# Shaping a nanobody against ribosomal protein eL31

The target is large ribosomal subunit protein eL31: MAPAKKGGEKKKGRSAINEVVTREYTINIHKRIHGVGFKKHAPRALKEIRKFAMKEMGTPDVRIDTRLNKAVWAKGIRNVPYRIRVRLSRKRNEDEDSPNKLYTLVTYVPVTTFKNLQTVNVDEN

The starting binder is a nanobody, numbered sequentially along its chain: DVQLVESGGGLVQPGGSLRLSCAASGFTFSDYAMSWFRQAPGKEREFIGAISALGGITYYADSEKGRFTISRDNSKNTLYLQMNSLRPEDTAVYYCAAKRYLISDSEANVRYWGQGTLVTVSS

Backbone model:
């Protein structure tokens, strides 16, 4: 049991680590697969996107949205986007039997330019 | 051979500052979310804060908000804890801990623990 939060606000007593969080990122696909000599770039790009989400959001359970999958595959197995804008949404897992309380959903954010795009928190009030 | 070695502990006056380091070796540091815990004499070990494997997300226990900053340098395989405005109540042994991918405030399933470094805050 954590040291006394007796008399404190119950809401402040919860760990921020379990918080639902949504952030948008620009992922440099080319940098992550460049120089590896693979001809199957689309599957590798998805693997790298999954690894990025796991490491960034701190959840082993990562789920790729269908539209993102389609965007990565759009020009075939060998021609992946140089960069891709994604939204990482960390969510509570409804499956009480799951070993993971949280998962991260990775969704596609269509953009016309990557200029001046920064990592941002998305407020989903 | 896996090691997490904390350093930078010592004696400091109230109101002072101290920077702890946790040097990692023997594993792929960038695959691990890292956290700091501390244990004061006679008390249970408590969570201080955590940082994601790539450093993009940090969390802090409410009691430490605003005074402590966690950072990491994956090129040097080192985790840091900057502690400001130190109080006698911060006197404890400080431990770094590693979990693969999972950022967490729990001691459950910690893969690697450091040996600890003592911080004493006293006049």
């Amino acid at each position: 049991m954590a040291p006394a939060k007796k008399g404190g606000e119950k809401k402040k007593g919860r760990s921020a680590i379990n918080e639902v969080v949504t952030r948008e990122y620009t992922i440099n696909i080319h940098k992550r697969i460049h120089g590896v000599g693979f001809k199957k770039h689309a599957p590798r790009a998805l693997k790298e996107i999954r690894k990025f989400a796991m490491k960034e959001m701190g959840t082993p359970d990562v789920r790729i949205d269908t539209r993102l999958n389609k965007a990565v595959w759009a020009k075939g197995i060998r021609n992946v986007p140089y960069r891709i804008r994604v939204r990482l949404s960390r969510k509570r897992n409804e499956d009480e039997d799951s070993p993971n309380k949280l998962y991260t959903l990775v969704t596609y954010v269509p953009v016309t330019t990557f200029k001046n795009l920064q990592t941002v928190n998305v407020d989903e009030n | 051979d896996v090691q997490l070695v904390e350093s930078g502990g010592g004696l400091v006056q109230p109101g002072g500052s101290l920077r702890l380091s946790c040097a990692a070796s023997g594993f792929t540091f960038s695959d691990y979310a890292m956290s700091w815990f501390r244990q004061a004499p006679g008390k249970e070990r408590e969570f201080i804060g955590a940082i994601s494997a790539l450093g993009g997300i940090t969390y802090y226990a409410d009691s430490e908000k605003g005074r402590f900053t966690i950072s990491r340098d994956n090129s040097k395989n080192t985790l840091y804890l900057q502690m400001n405005s130190l109080r006698p109540e911060d006197t404890a042994v400080y431990y770094c801990a590693a979990k693969r991918y999972l950022i967490s405030d729990s001691e459950a399933n910690v893969r690697y623990w450091g040996q600890g470094t003592l911080v004493t805050v006293s006049s």

All structures and changes in binding described here come from prediction, not measurement.

## The CDR2 and CDR3 contacts

The first mutant carries S52W in CDR2, where the binder's Ser52 only grazes target Lys55 and Glu56. With S52W, the binder is expected to bind less tightly. No reliable bound structure emerges, but the site may lack room for an indole ring. Ser52 stays.

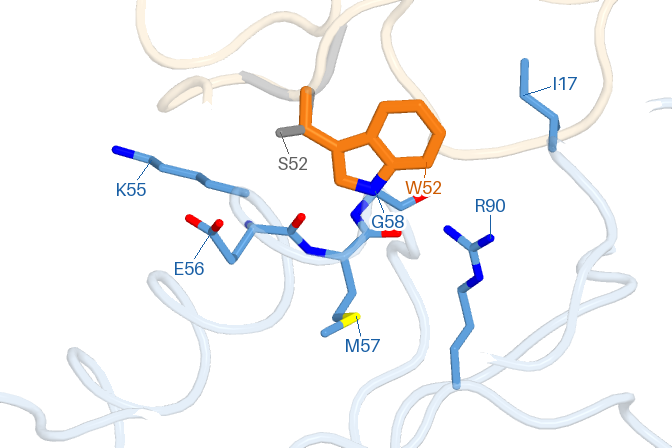
S52W overlaid on the earlier pose, with the old side chain in gray, the new one in orange and target residues, including Lys55 and Glu56, in blue. Here and below, any dashes link polar atoms that lie close in one sampled model; some don't hold up in repeat predictions, and the text doesn't count them.

The next mutant combines I57L, D105S and A108S. Binder Ile57 rests on target Met57, binder Asp105 lies against target Ile17, and binder Ala108 makes no lasting contact. This variant is predicted to bind worse and is dropped. Its placement is uncertain, and no single mutation can be blamed.

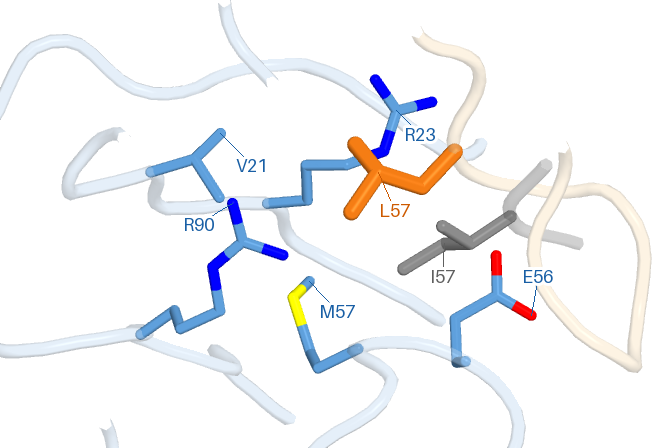
I57L beside target Val21, Met57 and Arg90.

L102R replaces a CDR3 leucine that sits against target Pro60. This mutation strongly favors binding in the prediction and is carried forward. Arg102 keeps the proline contact and adds a hydrogen bond to target Asn100. Arginine probably suits the site because its hydrocarbon stem can pack as leucine does while its polar tip reaches a further partner.

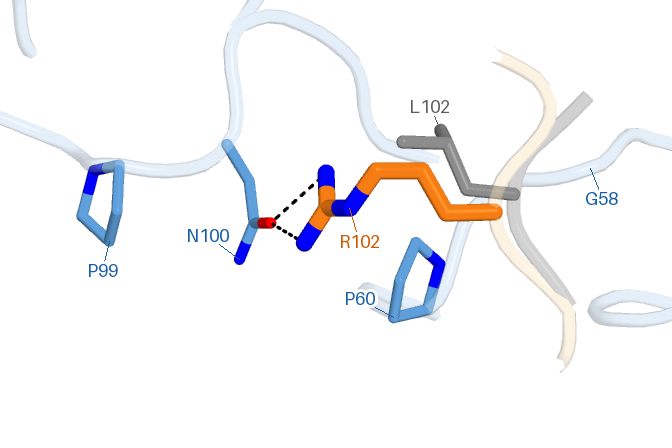
L102R with target Pro60, Pro99 and Asn100.

On this background come I57L, A108S and R111D. Binder Ile57 now touches target Val21, Met57 and Arg90, while binder Ala108 and Arg111 have no steady partners. With these mutations, the binder is expected to bind more tightly, and it becomes the best design so far.

Leu57 touches only target Met57, and binder Tyr59 gains a hydrogen bond to target Arg90. Binder Ser52 and Leu54 lose hydrogen bonds to the backbone of target Glu56 and Lys55, respectively. A small resettling of CDR2 may help, as may added negative charge against a basic target, but the contributions cannot be separated.

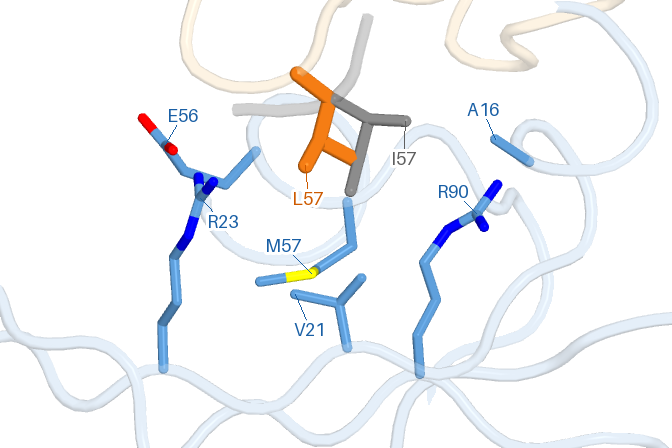
I57L among target Val21, Glu56, Met57 and Arg90.

## Around the target helix

L54M and K99I are made together. Binder Leu54 lies against target Phe52, Lys55 and Glu56, whereas binder Lys99 has no stable contact. The variant is predicted to bind better, so both mutations are kept. Binder Met54 gives up target Phe52, retains the other contacts and forms a backbone-to-backbone hydrogen bond with target Lys55. Its flexible, unbranched side chain may let the main chains approach more easily.

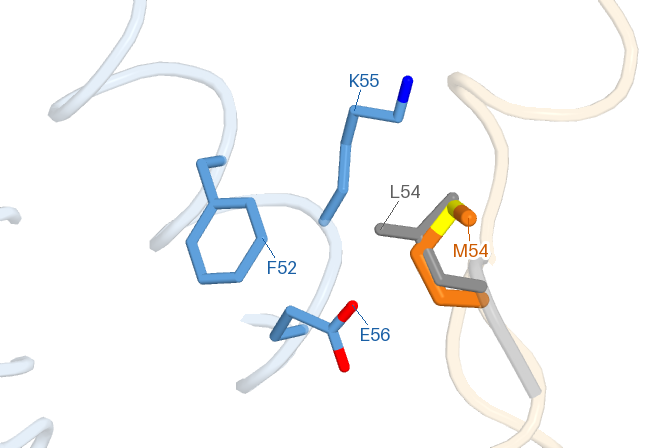
L54M against target Phe52, Lys55 and Glu56.

Y101A and I103L both alter CDR3. Binder Tyr101 covers target Met54 and Lys55. Binder Ile103 contacts target Ile17 and Gly58, with a main-chain hydrogen bond to the glycine. The pair is predicted to strongly disfavor binding and is discarded. Leu103 preserves the isoleucine's contacts, but Ala101 only brushes the target, and binder Tyr59 loses its bond to target Arg90. Loss of the aromatic ring is the likelier cause, though it is not tested alone.

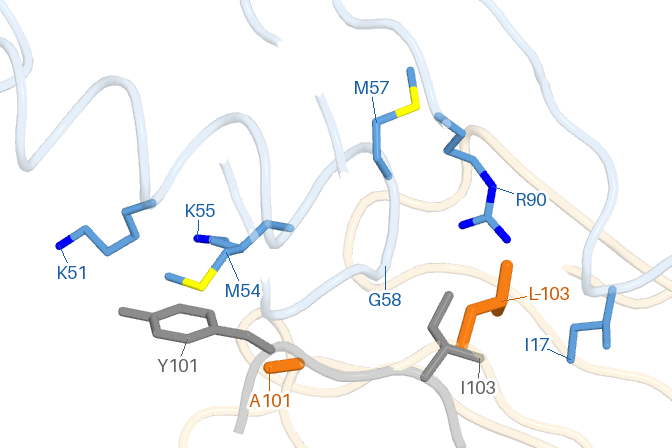
Y101A and I103L with target Ile17, Met54, Lys55 and Gly58.

M54L returns leucine to the binder position where methionine touches target Lys55 and Glu56 and bonds to the Lys55 backbone. With M54L, the binder is expected to bind less tightly, so methionine stays. Leucine regains target Phe52 but loses the hydrogen bond, suggesting that the bond is worth more. Because binder Ile99 is unchanged, this reversal isolates a benefit of the methionine itself.

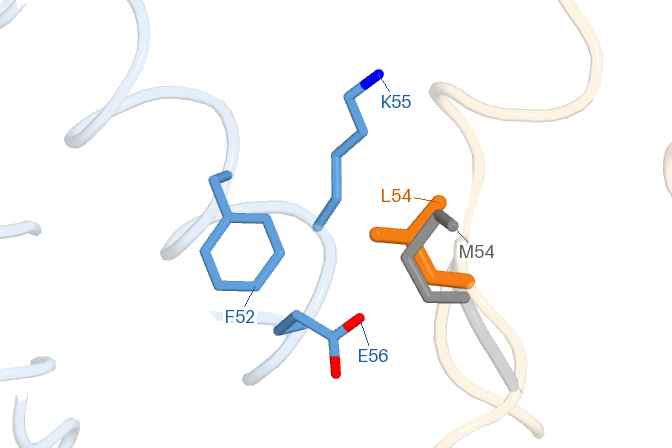
M54L beside target Phe52, Lys55 and Glu56.

M54K and I103M change the binder residues whose backbones pair with target Lys55 and Gly58. This variant is dropped, as its computed binding is far worse. It has no dependable pose. A lysine could be repelled by target Lys55, or methionine could fit target Ile17 less well than isoleucine does.

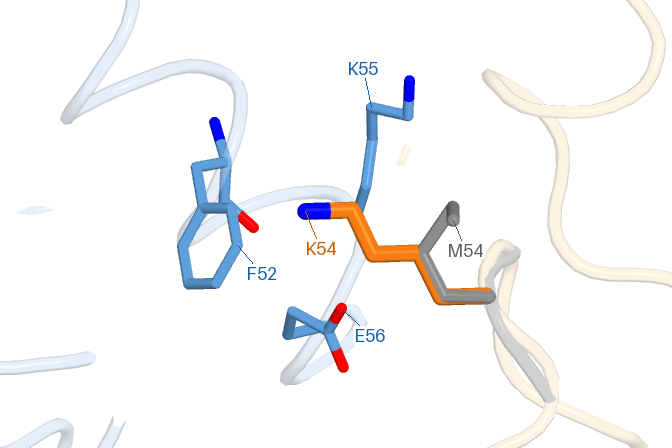
M54K overlaid on the earlier pose, near target Phe52, Lys55 and Glu56.

A53D puts a charge on binder Ala53, which nestles against target Lys55 and shares a backbone hydrogen bond with it. The mutation heavily disfavors modelled binding and is rejected. The binder adopts a different pose, in which Asp53 forms a salt bridge with target Arg90. The new ion pair apparently cannot make up for the close fit that alanine allows.

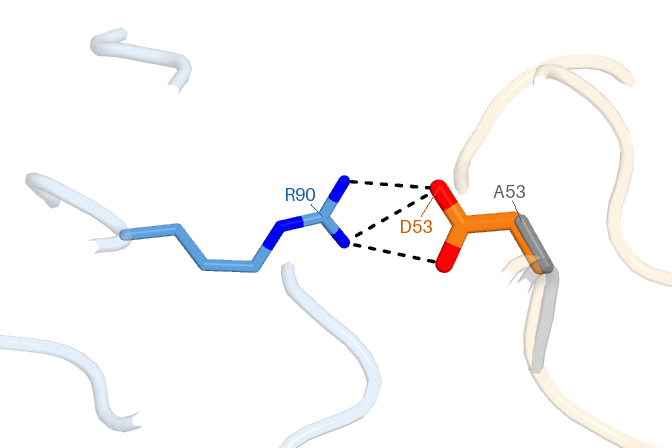
A53D and target Arg90, with the old binder laid onto the new pose.

L57Q places a polar amide where binder Leu57 meets target Met57. With L57Q, the binder is expected to bind much less tightly, and leucine is retained. No convincing complex is found. Since the two side chains are similar in size, the likely problem is the loss of a hydrophobic partner for the methionine.

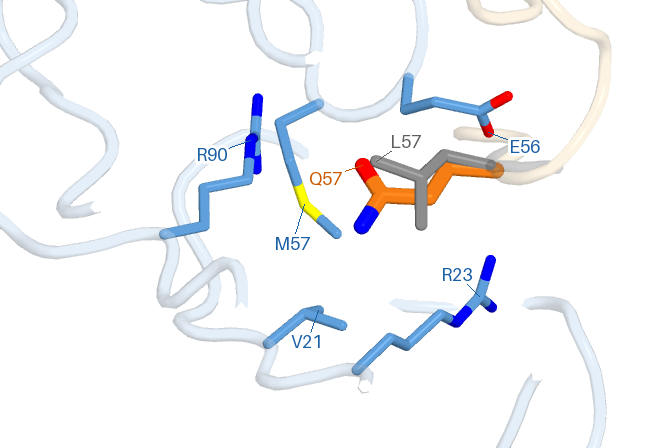
L57Q overlaid on the earlier pose, near target Val21, Met57 and Arg90.

The next mutant pairs Y101R with S104G. Binder Tyr101 lies across target Met54 and Lys55, and binder Ser104 lightly touches target Ile17. The variant is predicted to bind far worse and is set aside. Its contacts cannot be assigned. Arginine would bring positive charge toward the helix's lysines, and glycine might loosen CDR3, so either could contribute.

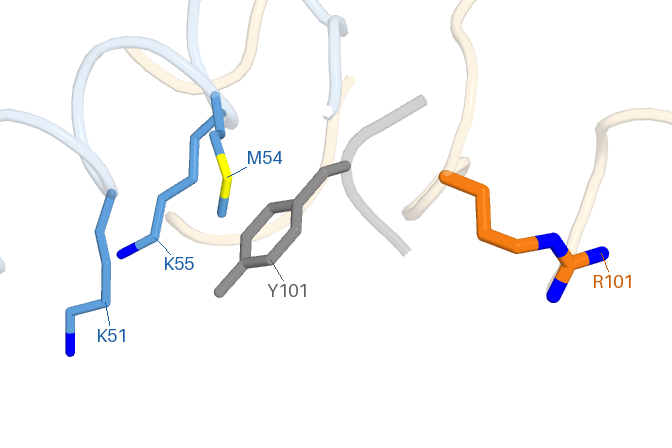
Y101R with target Lys51, Met54 and Lys55.

## Neighboring loops and the rim

L57F and R102Y introduce aromatic rings. Binder Leu57 contacts target Met57, while binder Arg102 engages target Pro60 and Asn100. Together the mutations strongly disfavor predicted binding, and neither is kept.

The pose shifts, with Phe57 touching target Val21, Arg23, Met57 and Arg90, and Tyr102 lying along target Gly58, Thr59 and Pro60. The hydrogen bonds to target Asn100 and Arg90 disappear, as does the packing of binder Ile103 against target Gly58. The rings seem to gain their contacts at the expense of better ones.

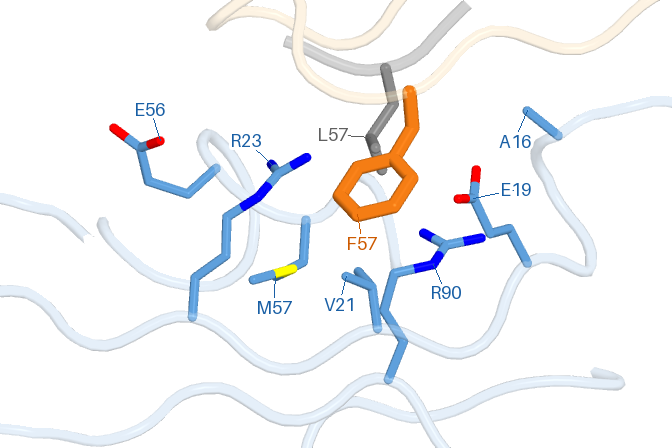
L57F among target Val21, Arg23, Met57 and Arg90.

S30W enlarges a CDR1 serine that just reaches target Lys55. With S30W, the binder is expected to bind far less tightly, so Ser30 remains. Tryptophan makes the same marginal contact, which leaves the loss unexplained.

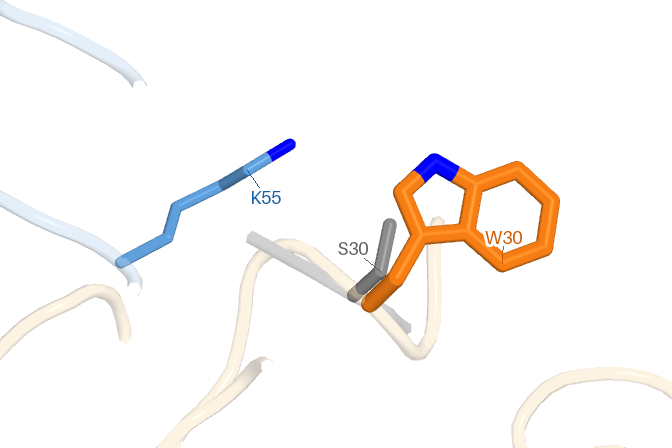
S30W near target Lys55.

R102D reverses the charge of the binder residue that rests on target Pro60 and bonds to target Asn100. The R102D variant binds worse in the prediction and is dropped. Asp102 still touches the proline but lacks the hydrogen bond, probably because it is too short to reach. The change in charge may also matter.

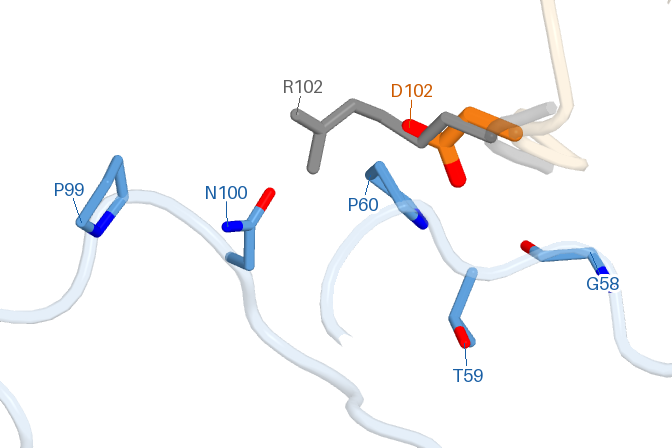
R102D with target Pro60, Pro99 and Asn100.

## Across the binding face

S30R, S52F and D105E span all three CDRs. Binder Ser30 skims target Lys55, binder Ser52 skims target Lys55 and Glu56, and binder Asp105 leans on target Ile17. The combination is computed to strongly disfavor binding and is not adopted. No trustworthy pose results. Bulk at position 52 is a plausible cause, given S52W, but the other mutations may share the blame.

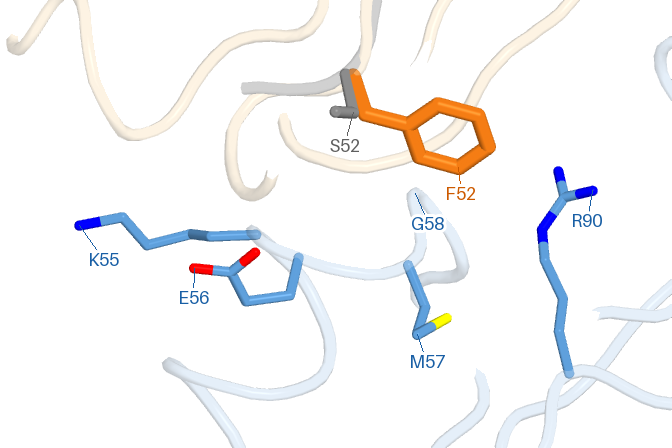
S52F overlaid on the earlier pose, near target Lys55, Glu56 and Met57.

Another mutant combines M54L, R102V and E107G. Binder Met54 engages target Lys55 and Glu56, binder Arg102 engages target Pro60 and Asn100, and binder Glu107 has no regular partner. With these mutations, the binder is expected to bind much less tightly, and the best design so far stands. The bound geometry is unresolved. M54L is already unfavorable alone, and valine's side chain cannot hydrogen-bond to target Asn100, so the losses may add up.

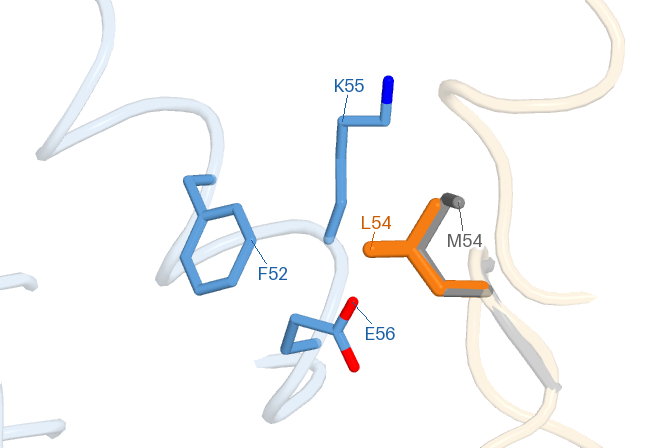
M54L overlaid on the earlier pose, near target Phe52, Lys55 and Glu56.

I103E replaces the binder isoleucine that fits against target Ile17 and Gly58 and pairs with the Gly58 backbone. The I103E variant is discarded, with far worse predicted binding. It finds no well-defined position on the target. A carboxylate here would probably have to shed water to sit against a nonpolar surface, which is costly.

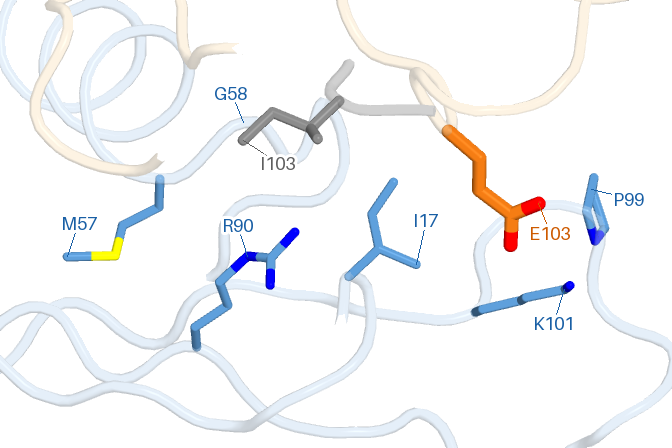
I103E overlaid on the earlier pose, near target Ile17, Met57 and Gly58.

S52D and Y59G both fall in CDR2. Binder Ser52 makes glancing contact with target Lys55 and Glu56. Binder Tyr59 spreads over target Ala16, Ile17 and Arg90 and hydrogen-bonds to the arginine. The pair greatly disfavors binding in the prediction and is rejected. No pose can be assigned with confidence. Glycine removes the whole tyrosine side chain, and aspartate may be repelled by target Glu56, so either could be responsible.

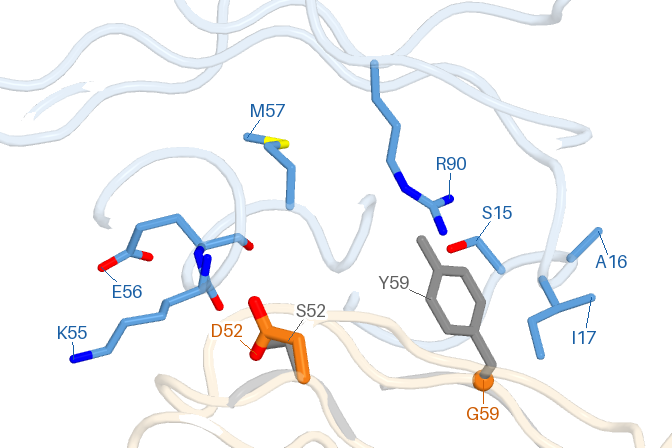
S52D and Y59G overlaid on the earlier pose, near target Ala16, Ile17, Glu56 and Arg90.

## The whole interface

The best design overall carries L54M, I57L, K99I, L102R, A108S and R111D: DVQLVESGGGLVQPGGSLRLSCAASGFTFSDYAMSWFRQAPGKEREFIGAISAMGGLTYYADSEKGRFTISRDNSKNTLYLQMNSLRPEDTAVYYCAAIRYRISDSESNVDYWGQGTLVTVSS

It is predicted to bind far better than the starting nanobody, and its interface is modelled with confidence. Only Arg102 and Met54 of the new binder residues are shown by single mutations to improve on the originals.

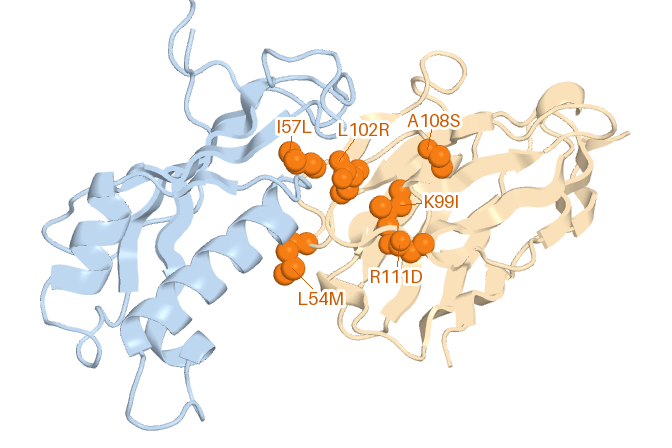
The final complex, with the target in pale blue, the binder in pale orange and the side chains that differ from the start as orange spheres.

The predictions favor a binder that fits closely around the end of the target helix. At target Lys55, binder Asp31 supplies a salt bridge, while a small Ala53 and a flexible Met54 make backbone hydrogen bonds. The backbone of binder Gly56 bonds to target Arg23. Target Met57 is best served by a medium-sized aliphatic residue at binder position 57, and target Met54 and Lys55 appear to suit the ring of binder Tyr101.

Beside the helix, the predictions favor covering target Ile17 with binder Phe47, Tyr59, Ile103 and Asp105. Tyrosine at position 59 also offers a hydrogen bond to target Arg90, and position 103 calls for a nonpolar residue whose backbone pairs with target Gly58. The clearest gain comes from arginine at binder position 102, long enough to lie on target Pro60 and reach target Asn100.

They argue against tryptophan at binder positions 30 and 52, acidic residues at 53, 102 and 103, and a polar residue at 57. Replacing Tyr59 or Tyr101 also looks costly, although that evidence comes from combined mutations. An extra salt bridge or broader packing is not favored when it displaces the binder from this arrangement.